Target, an HPt domain-containing protein: MAEANPIVDWTVFQQTRAELGPGFVRILGYFQEDGEKSVAKIEDAMRRKDAAALVIPAHTLKSEARQFGAEPLGELAEEIEFVARRSIESRLFPDQLLPAVAKLRSLYQTTMELFEKEANPLAQRRPSGNRDASNQDFGRI

Starting design, a 66-residue minibinder with two helices: MSKEELRRAIFRKFVSILRKIEKRLKKEVKEEIGEDSEEAEELEERIEEIVNRLIFKAMIMLQWIL

Backbone model:
Amino acid sequence: MAEANPIVDWTVFQQTRAELGPGFVRILGYFQEDGEKSVAKIEDAMRRKDAAALVIPAHTLKSEARQFGAEPLGELAEEIEFVARRSIESRLFPDQLLPAVAKLRSLYQTTMELFEKEANPLAQRRPSGNRDASNQDFGRI
Amino acid sequence: MSKEELRRAIFRKFVSILRKIEKRLKKEVKEEIGEDSEEAEELEERIEEIVNRLIFKAMIMLQWIL
Repeated sequence: MAEANPIVDWTVFQQTRAELGPGFVRILGYFQEDGEKSVAKIEDAMRRKDAAALVIPAHTLKSEARQFGAEPLGELAEEIEFVARRSIESRLFPDQLLPAVAKLRSLYQTTMELFEKEANPLAQRRPSGNRDASNQDFGRI
Repeated sequence: MSKEELRRAIFRKFVSILRKIEKRLKKEVKEEIGEDSEEAEELEERIEEIVNRLIFKAMIMLQWIL
């Protein structure tokens, strides 16, 4: 059902939160860190025209995104993984992935912003009455 | 039972076991070093970090069952 494909499925997100228990915020942070590395590896593999190098980071990102309910991010990563595997078989670099990889960084960033907002709602609820100059900018990678 | 349901059930068991181990290790630290010492607090935080890293790694690695 394409109509019910929000950037984050919050039912899945809360299920994972409940399963992780008191470690949730720390482990979400590990995903953010790992996801950034995966996106960077995908971008590097595209620059180097190395289809095989796309597979593991795309697979990892797909799985982690879906665990936290980020279905659009997972679907995009799945597309990248699928096309990369077929491109290895055909020995042709998949230039057709350039639009998908271009969208990947933006979608990843939006997804992480939504997770961060949900995990720390008090910091996000006061945009005009809060001194928010550089409050948490140091962790922005 | 779907593969996805089985994977989540195994993961929940893994988390449960690791949290019990974490609790036991933190209790041992308190008994051996003392609840109020700065050294005990640092070691407990390290134990928590190790456990959380293991849980995250397990979440990733269970995808290989696919």

The site is mostly helical. The target offers hydrophobic surface at Leu20, Ile27, Tyr30, Phe31 and Phe68, alongside charged residues including Glu19, Arg26, Glu33 and Glu64. All structures and effects here come from computational prediction, not measurement. Every change is made to the binder.

## Variant 1

Q: Asparagine 52 to tyrosine and methionine 59 to serine replace residues touching target Ile27 and Tyr30, and Gln67 and Phe68, respectively. Does this help or harm predicted binding?

A: It harms it greatly, so the start remains the running best. No reliable pose emerges to show which change is responsible.

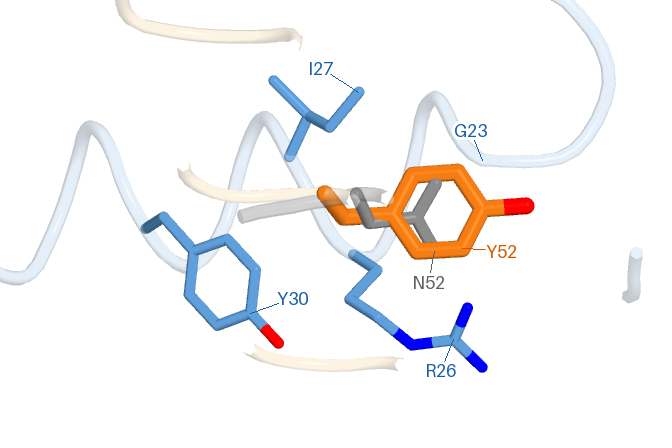
Asparagine 52 to tyrosine near target Ile27 and Tyr30, with the old side chain gray, the new one orange and target residues blue. Dashes in these pictures mark polar contacts in a single prediction; the discussion ignores those that don't recur across predictions.

## Variant 2

Q: Asparagine 52 to arginine, at the same spot, comes with glutamine 63 to lysine, against target Ser63. Is affinity predicted to rise or fall?

A: It is predicted to fall. Binder Lys63 keeps its contact, while Arg52 hydrogen-bonds to target Tyr30 but sits near target Arg26, suggesting charge repulsion.

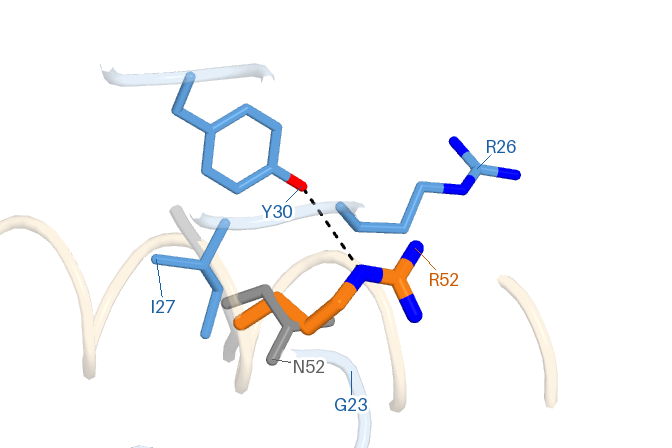
Asparagine 52 to arginine near target Gly23, Arg26, Ile27 and Tyr30.

## Variant 3

Q: Binder Arg19 touches target Pro22 and hydrogen-bonds to the target's Leu20 backbone. How do arginine 19 to tyrosine and asparagine 52 to aspartate, against target Ile27 and Tyr30, affect the favourability of binding?

A: It goes up in the prediction, and both changes enter the running best. Binder Tyr19 keeps the old contacts and adds a hydrogen bond to the target's Gly23 backbone, while binder Asp52 forms a salt bridge with target Arg26. Either could explain the gain.

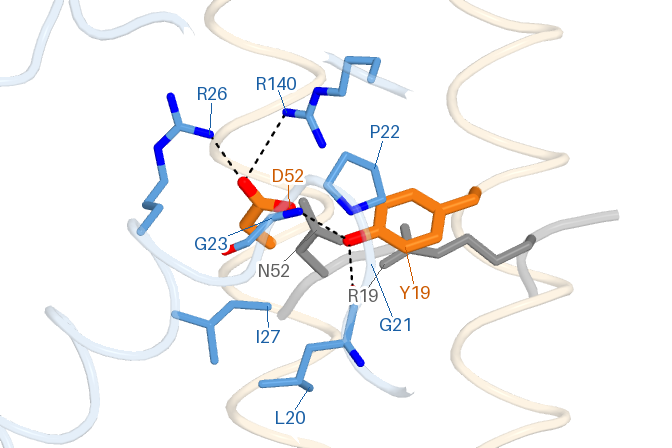
Arginine 19 to tyrosine and asparagine 52 to aspartate near target Leu20, Gly23 and Arg26.

## Variant 4

Q: Glutamate 22 to arginine alters a residue without steady contact, and isoleucine 60 to serine one resting on target Glu64. Do they help or harm?

A: They harm predicted binding. Binder Arg22 grazes target Pro22, and Ser60 hydrogen-bonds to target Glu64, which may not repay the lost nonpolar surface.

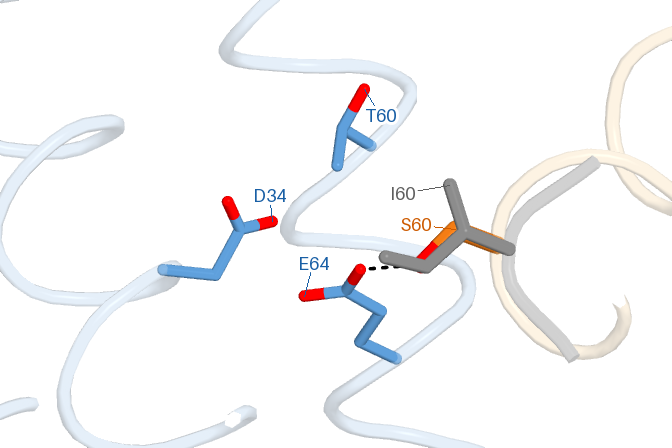
Isoleucine 60 to serine near target Asp34, Thr60 and Glu64.

## Variant 5

Q: Binder Val15 brushes target Glu19 and Leu20, and binder Tyr19 bonds to the target backbone. Would valine 15 to arginine with tyrosine 19 to lysine gain or lose affinity?

A: A loss is expected. Binder Arg15 bonds to the backbone of target Glu19 and Leu20, but binder Lys19 loses steady contact and the pose shifts. The tyrosine probably served as an anchor.

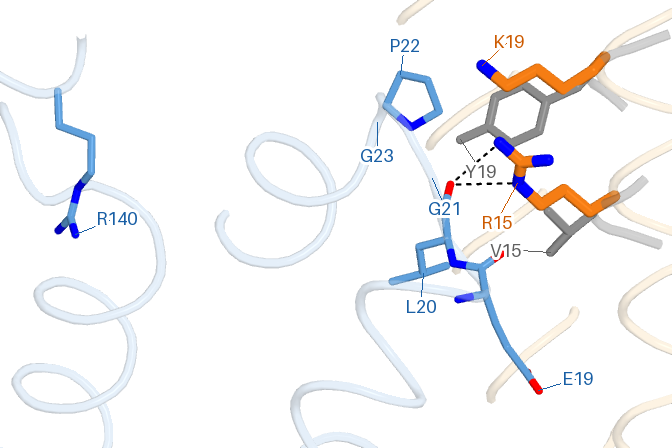
Valine 15 to arginine and tyrosine 19 to lysine near target Glu19 through Gly23.

## Variant 6

Q: How does binding respond to glutamate 49 to lysine and isoleucine 55 to phenylalanine, at positions touching target Arg26 and Ile27 respectively?

A: Its computed favourability drops sharply. With no dependable pose, repulsion from target Arg26 and crowding by the ring are only conjectures.

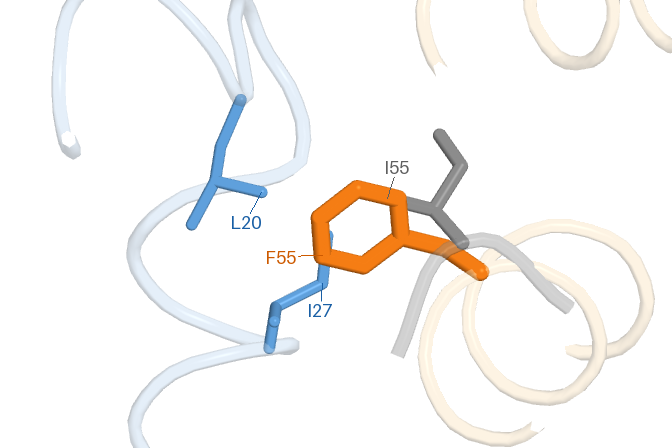
Isoleucine 55 to phenylalanine, laid onto the earlier pose, near target Leu20 and Ile27.

## Variant 7

Q: Binder Glu22 has no steady partner, whereas Asp52 pairs with target Arg26. Do glutamate 22 to histidine and aspartate 52 to arginine help or harm?

A: They harm modelled binding. Binder His22 stays unengaged, the pose moves, and binder Arg52 puts like charge beside target Arg26, again the likely problem.

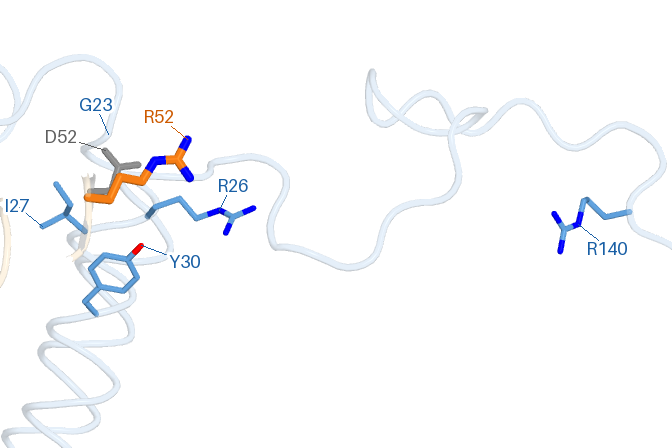
Aspartate 52 to arginine near target Arg26, Ile27 and Tyr30.

## Variant 8

Q: At the same two positions, are glutamate 22 to tyrosine and aspartate 52 to glutamate likely to gain or lose affinity?

A: A large loss is predicted. Binder Tyr22 finds no partner and Glu49 leaves target Arg26, yet binder Glu52 forms salt bridges with target Arg26 and Arg131. These contacts do not explain so large a drop.

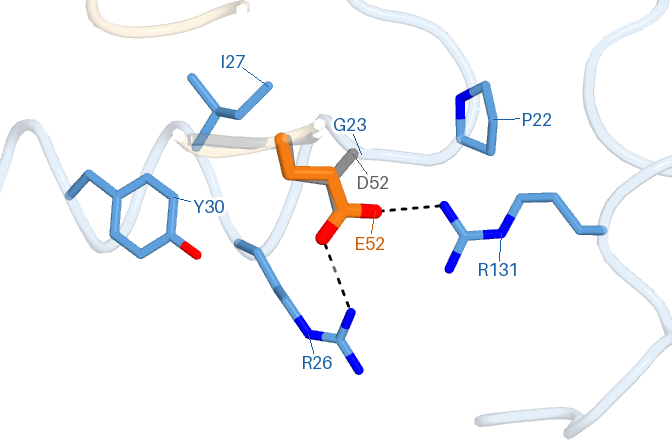
Aspartate 52 to glutamate, with the old binder laid onto the new pose, near target Arg26 and Arg131.

## Variant 9

Q: Binder Arg8 hydrogen-bonds to target Gln15 and pairs with target Glu19, while binder Glu48 skims target Arg26. How do arginine 8 to phenylalanine and glutamate 48 to glutamine affect favourability?

A: It goes down steeply in the prediction, and the pose is uncertain. Losing the arginine's salt bridge is a plausible cause.

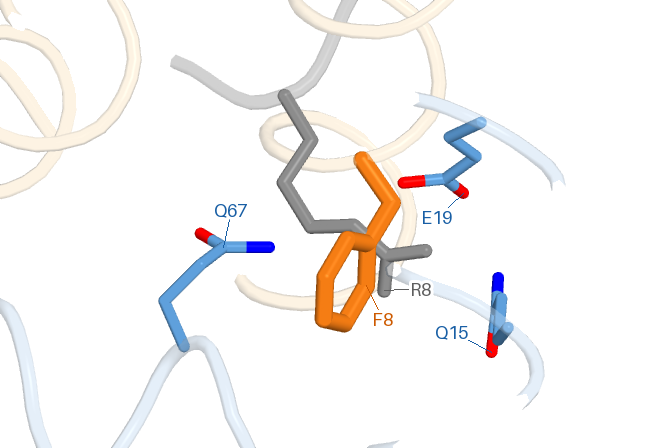
Arginine 8 to phenylalanine near target Gln15, Glu19 and Gln67.

## Variant 10

Q: Binder Arg53 lies on target Tyr30 and pairs with target Glu33. Does arginine 53 to glutamine, with glutamate 48 to leucine beside target Arg26, help or harm?

A: It greatly harms predicted binding. Binder Leu48 now contacts target Arg26 in place of binder Glu49. The glutamine still touches target Tyr30 but cannot form the salt bridge, which may be the cost.

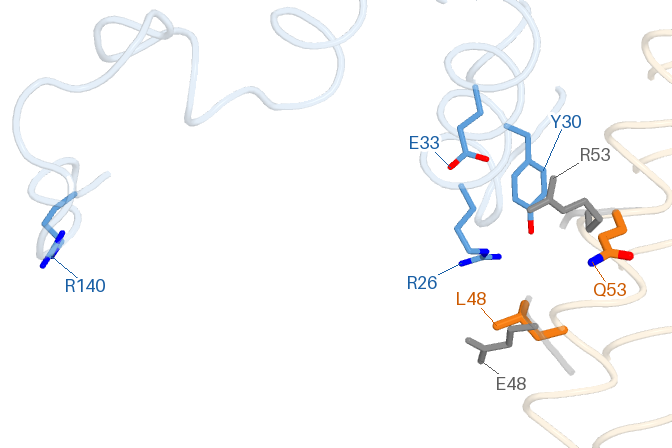
Glutamate 48 to leucine and arginine 53 to glutamine near target Arg26, Tyr30 and Glu33.

## Variant 11

Q: Glutamate 48 to aspartate and glutamate 49 to alanine alter two neighbours of target Arg26. Is affinity likely to rise or fall?

A: It is expected to fall. Both remain near target Arg26, and the alanine's backbone bonds to target Tyr30. Removing negative charge beside the arginine may matter.

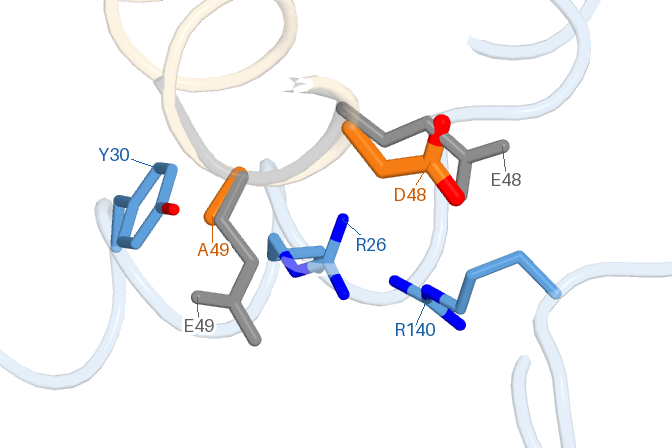
Glutamate 48 to aspartate and glutamate 49 to alanine near target Arg26 and Tyr30.

## Variant 12

Q: How is favourability affected by glutamate 22 to leucine, at a position without steady contact, and arginine 53 to lysine, against target Tyr30 and Glu33?

A: It is computed to fall sharply. Binder Leu22 stays free, and Lys53 touches target Tyr30 without the salt bridge. Arginine's longer reach may count, though the change at 22 could also contribute.

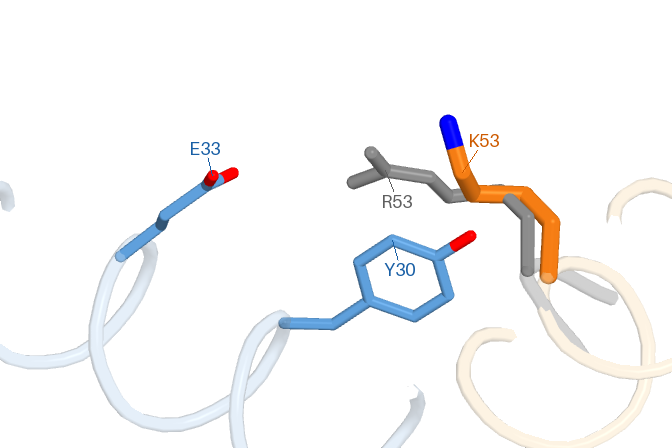
Arginine 53 to lysine near target Tyr30 and Glu33.

## Variant 13

Q: Methionine 1 to proline and isoleucine 65 to valine alter residues with no lasting target contact. Do they help or harm?

A: Neither, really, in the prediction. Both remain off the interface, and neither is kept.

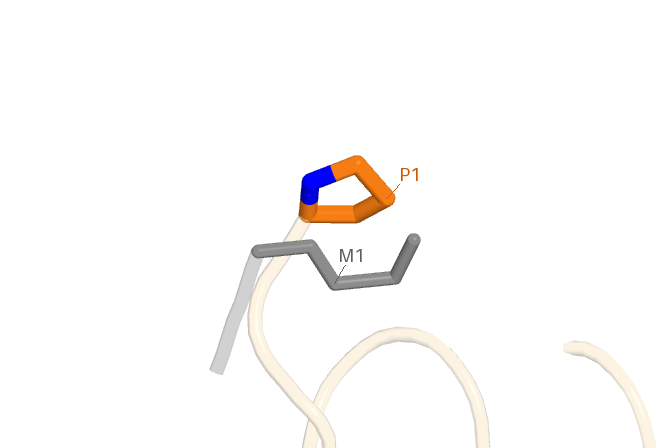
Methionine 1 to proline, with no target residue close enough to draw.

## Variant 14

Q: Phenylalanine 11 to leucine and isoleucine 60 to valine shrink residues touching target Leu20 and Glu64 respectively. Is affinity likely gained or lost?

A: A gain is predicted, and both join the running best. The new residues touch the target only lightly, but binder Val15 and Tyr19 settle against target Leu20 and Gly21, and binder Arg8 bonds to target Thr16. Smaller side chains may let their neighbours fit better. Binder Arg53 loses its salt bridge, so that pairing appears dispensable.

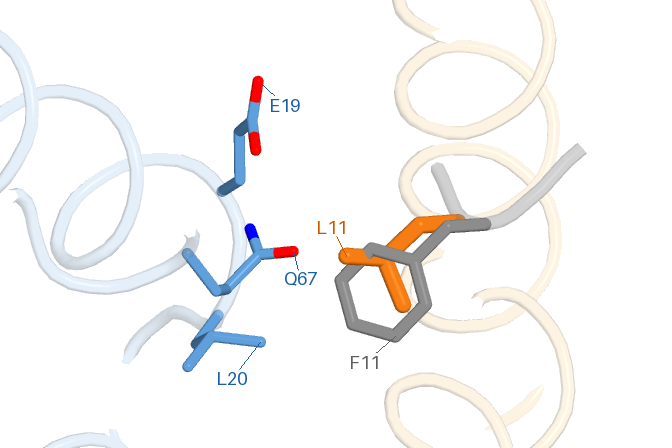
Phenylalanine 11 to leucine near target Glu19, Leu20 and Gln67.

## Variant 15

Q: Binder Met59 nestles against target Leu20, Gln67 and Phe68. How does methionine 59 to alanine, with isoleucine 33 to leucine outside the interface, affect favourability?

A: It goes down in the prediction. The alanine only grazes target Gln67, and binder Gln63 leaves target Ser63, so lost packing may contribute.

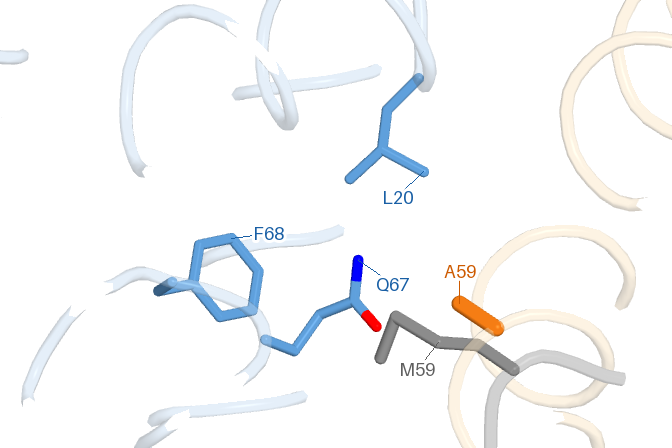
Methionine 59 to alanine near target Leu20, Gln67 and Phe68.

## Variant 16

Q: Methionine 59 to alanine now accompanies tryptophan 64 to serine, where the ring touches target Ile56 and His59. Does this help or harm?

A: Predicted binding is about level, and neither is kept. Binder Ala59 meets target Gln67, and Ser64 brushes target His59 and Ser63. Elsewhere, binder Leu11 closes on target Leu20 and binder Arg53 regains target Glu33, perhaps compensating. The methionine seems replaceable in this context.

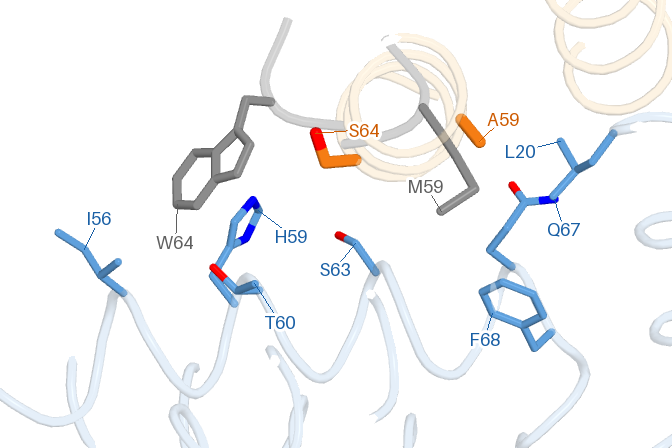
Methionine 59 to alanine and tryptophan 64 to serine near target Ile56, His59 and Gln67.

## Variant 17

Q: Would leucine 43 to valine and isoleucine 50 to threonine, both outside the interface, gain or lose affinity?

A: Likely neither; predicted affinity holds. Neither engages the target, and the running best stands.

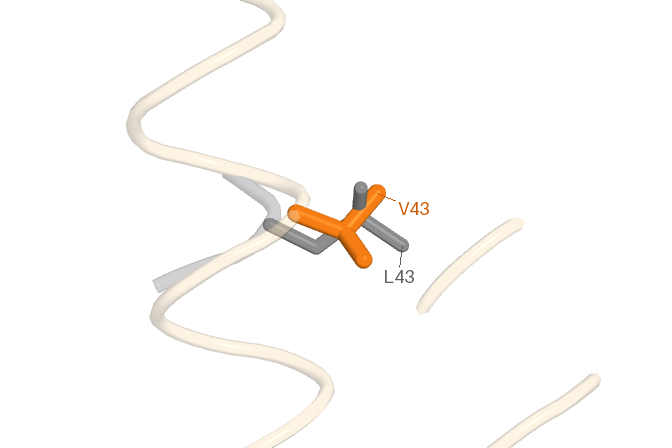
Leucine 43 to valine, with no target residue nearby.

## Variant 18

Q: How does binding respond to glutamate 45 to glycine, at a position lacking steady contact, and glutamate 49 to aspartate, against target Arg26?

A: Its modelled favourability goes down, although the aspartate pairs with target Arg26 and hydrogen-bonds to target Tyr30. The glycine, which just reaches that arginine, may destabilise the helix.

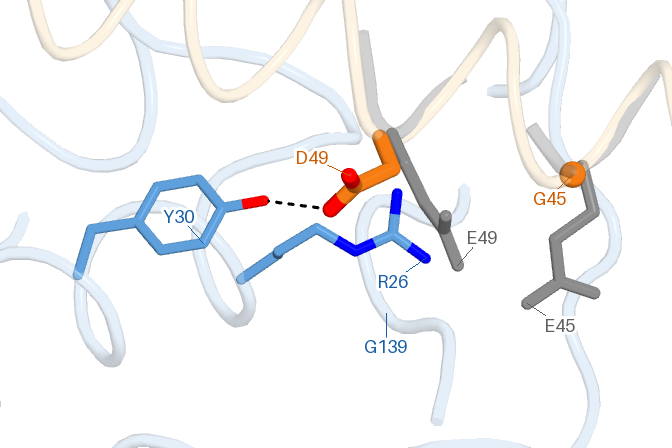
Glutamate 45 to glycine and glutamate 49 to aspartate near target Arg26 and Tyr30.

## Variant 19

Q: Do isoleucine 10 to alanine and lysine 27 to glutamate, at positions without target partners, help or harm?

A: Neither, by the prediction. Both stay off the interface, though binder Leu11 gains contact with target Leu20. The running best is unchanged.

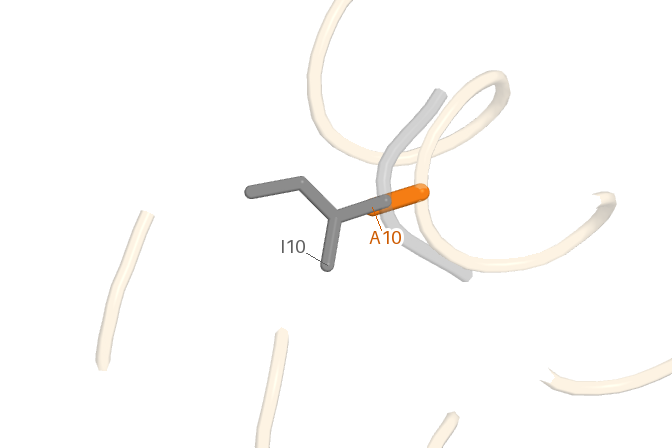
Isoleucine 10 to alanine, with no target residue in range.

## The overall best

Variant 14 is the best design: MSKEELRRAILRKFVSILYKIEKRLKKEVKEEIGEDSEEAEELEERIEEIVDRLIFKAMVMLQWIL

It carries phenylalanine 11 to leucine, arginine 19 to tyrosine, asparagine 52 to aspartate and isoleucine 60 to valine. Its interface is confidently modelled, and its predicted binding is far better than the start's.

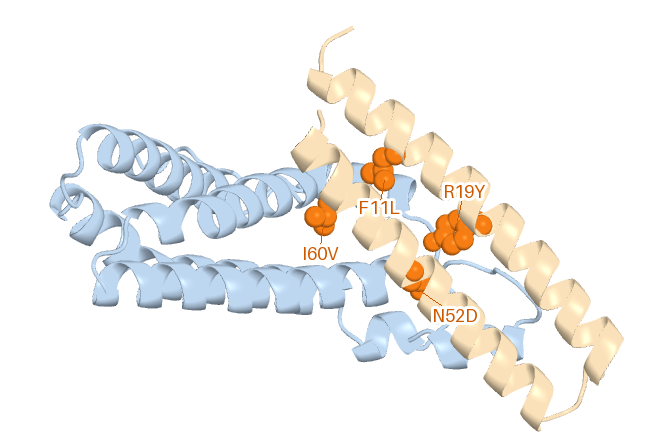
The final complex, with the target pale blue, the binder pale orange and changed side chains as orange spheres.

## What this target wants

On the binder's first helix, the predictions favour arginines at 8 and 12 facing target Glu19, and tyrosine at 19 bonding to the target backbone. On the second, they favour aspartate at 52 and glutamate at 49 beside target Arg26, and arginine at 53 on target Tyr30.

Binder Ile55, Phe56 and Met59 cover the hydrophobic surface, while the slightly smaller Leu11 and Val60 are favoured as a pair. Binder Glu22 pairs with target Arg131 in the final model, and every variant replacing it fares worse.

The predictions discourage positive charge near target Arg26, longer side chains at binder position 52 and possibly glycine within a helix. Because changes come in pairs, and binder Arg12 and Phe56 are never varied, each single-position preference remains an inference.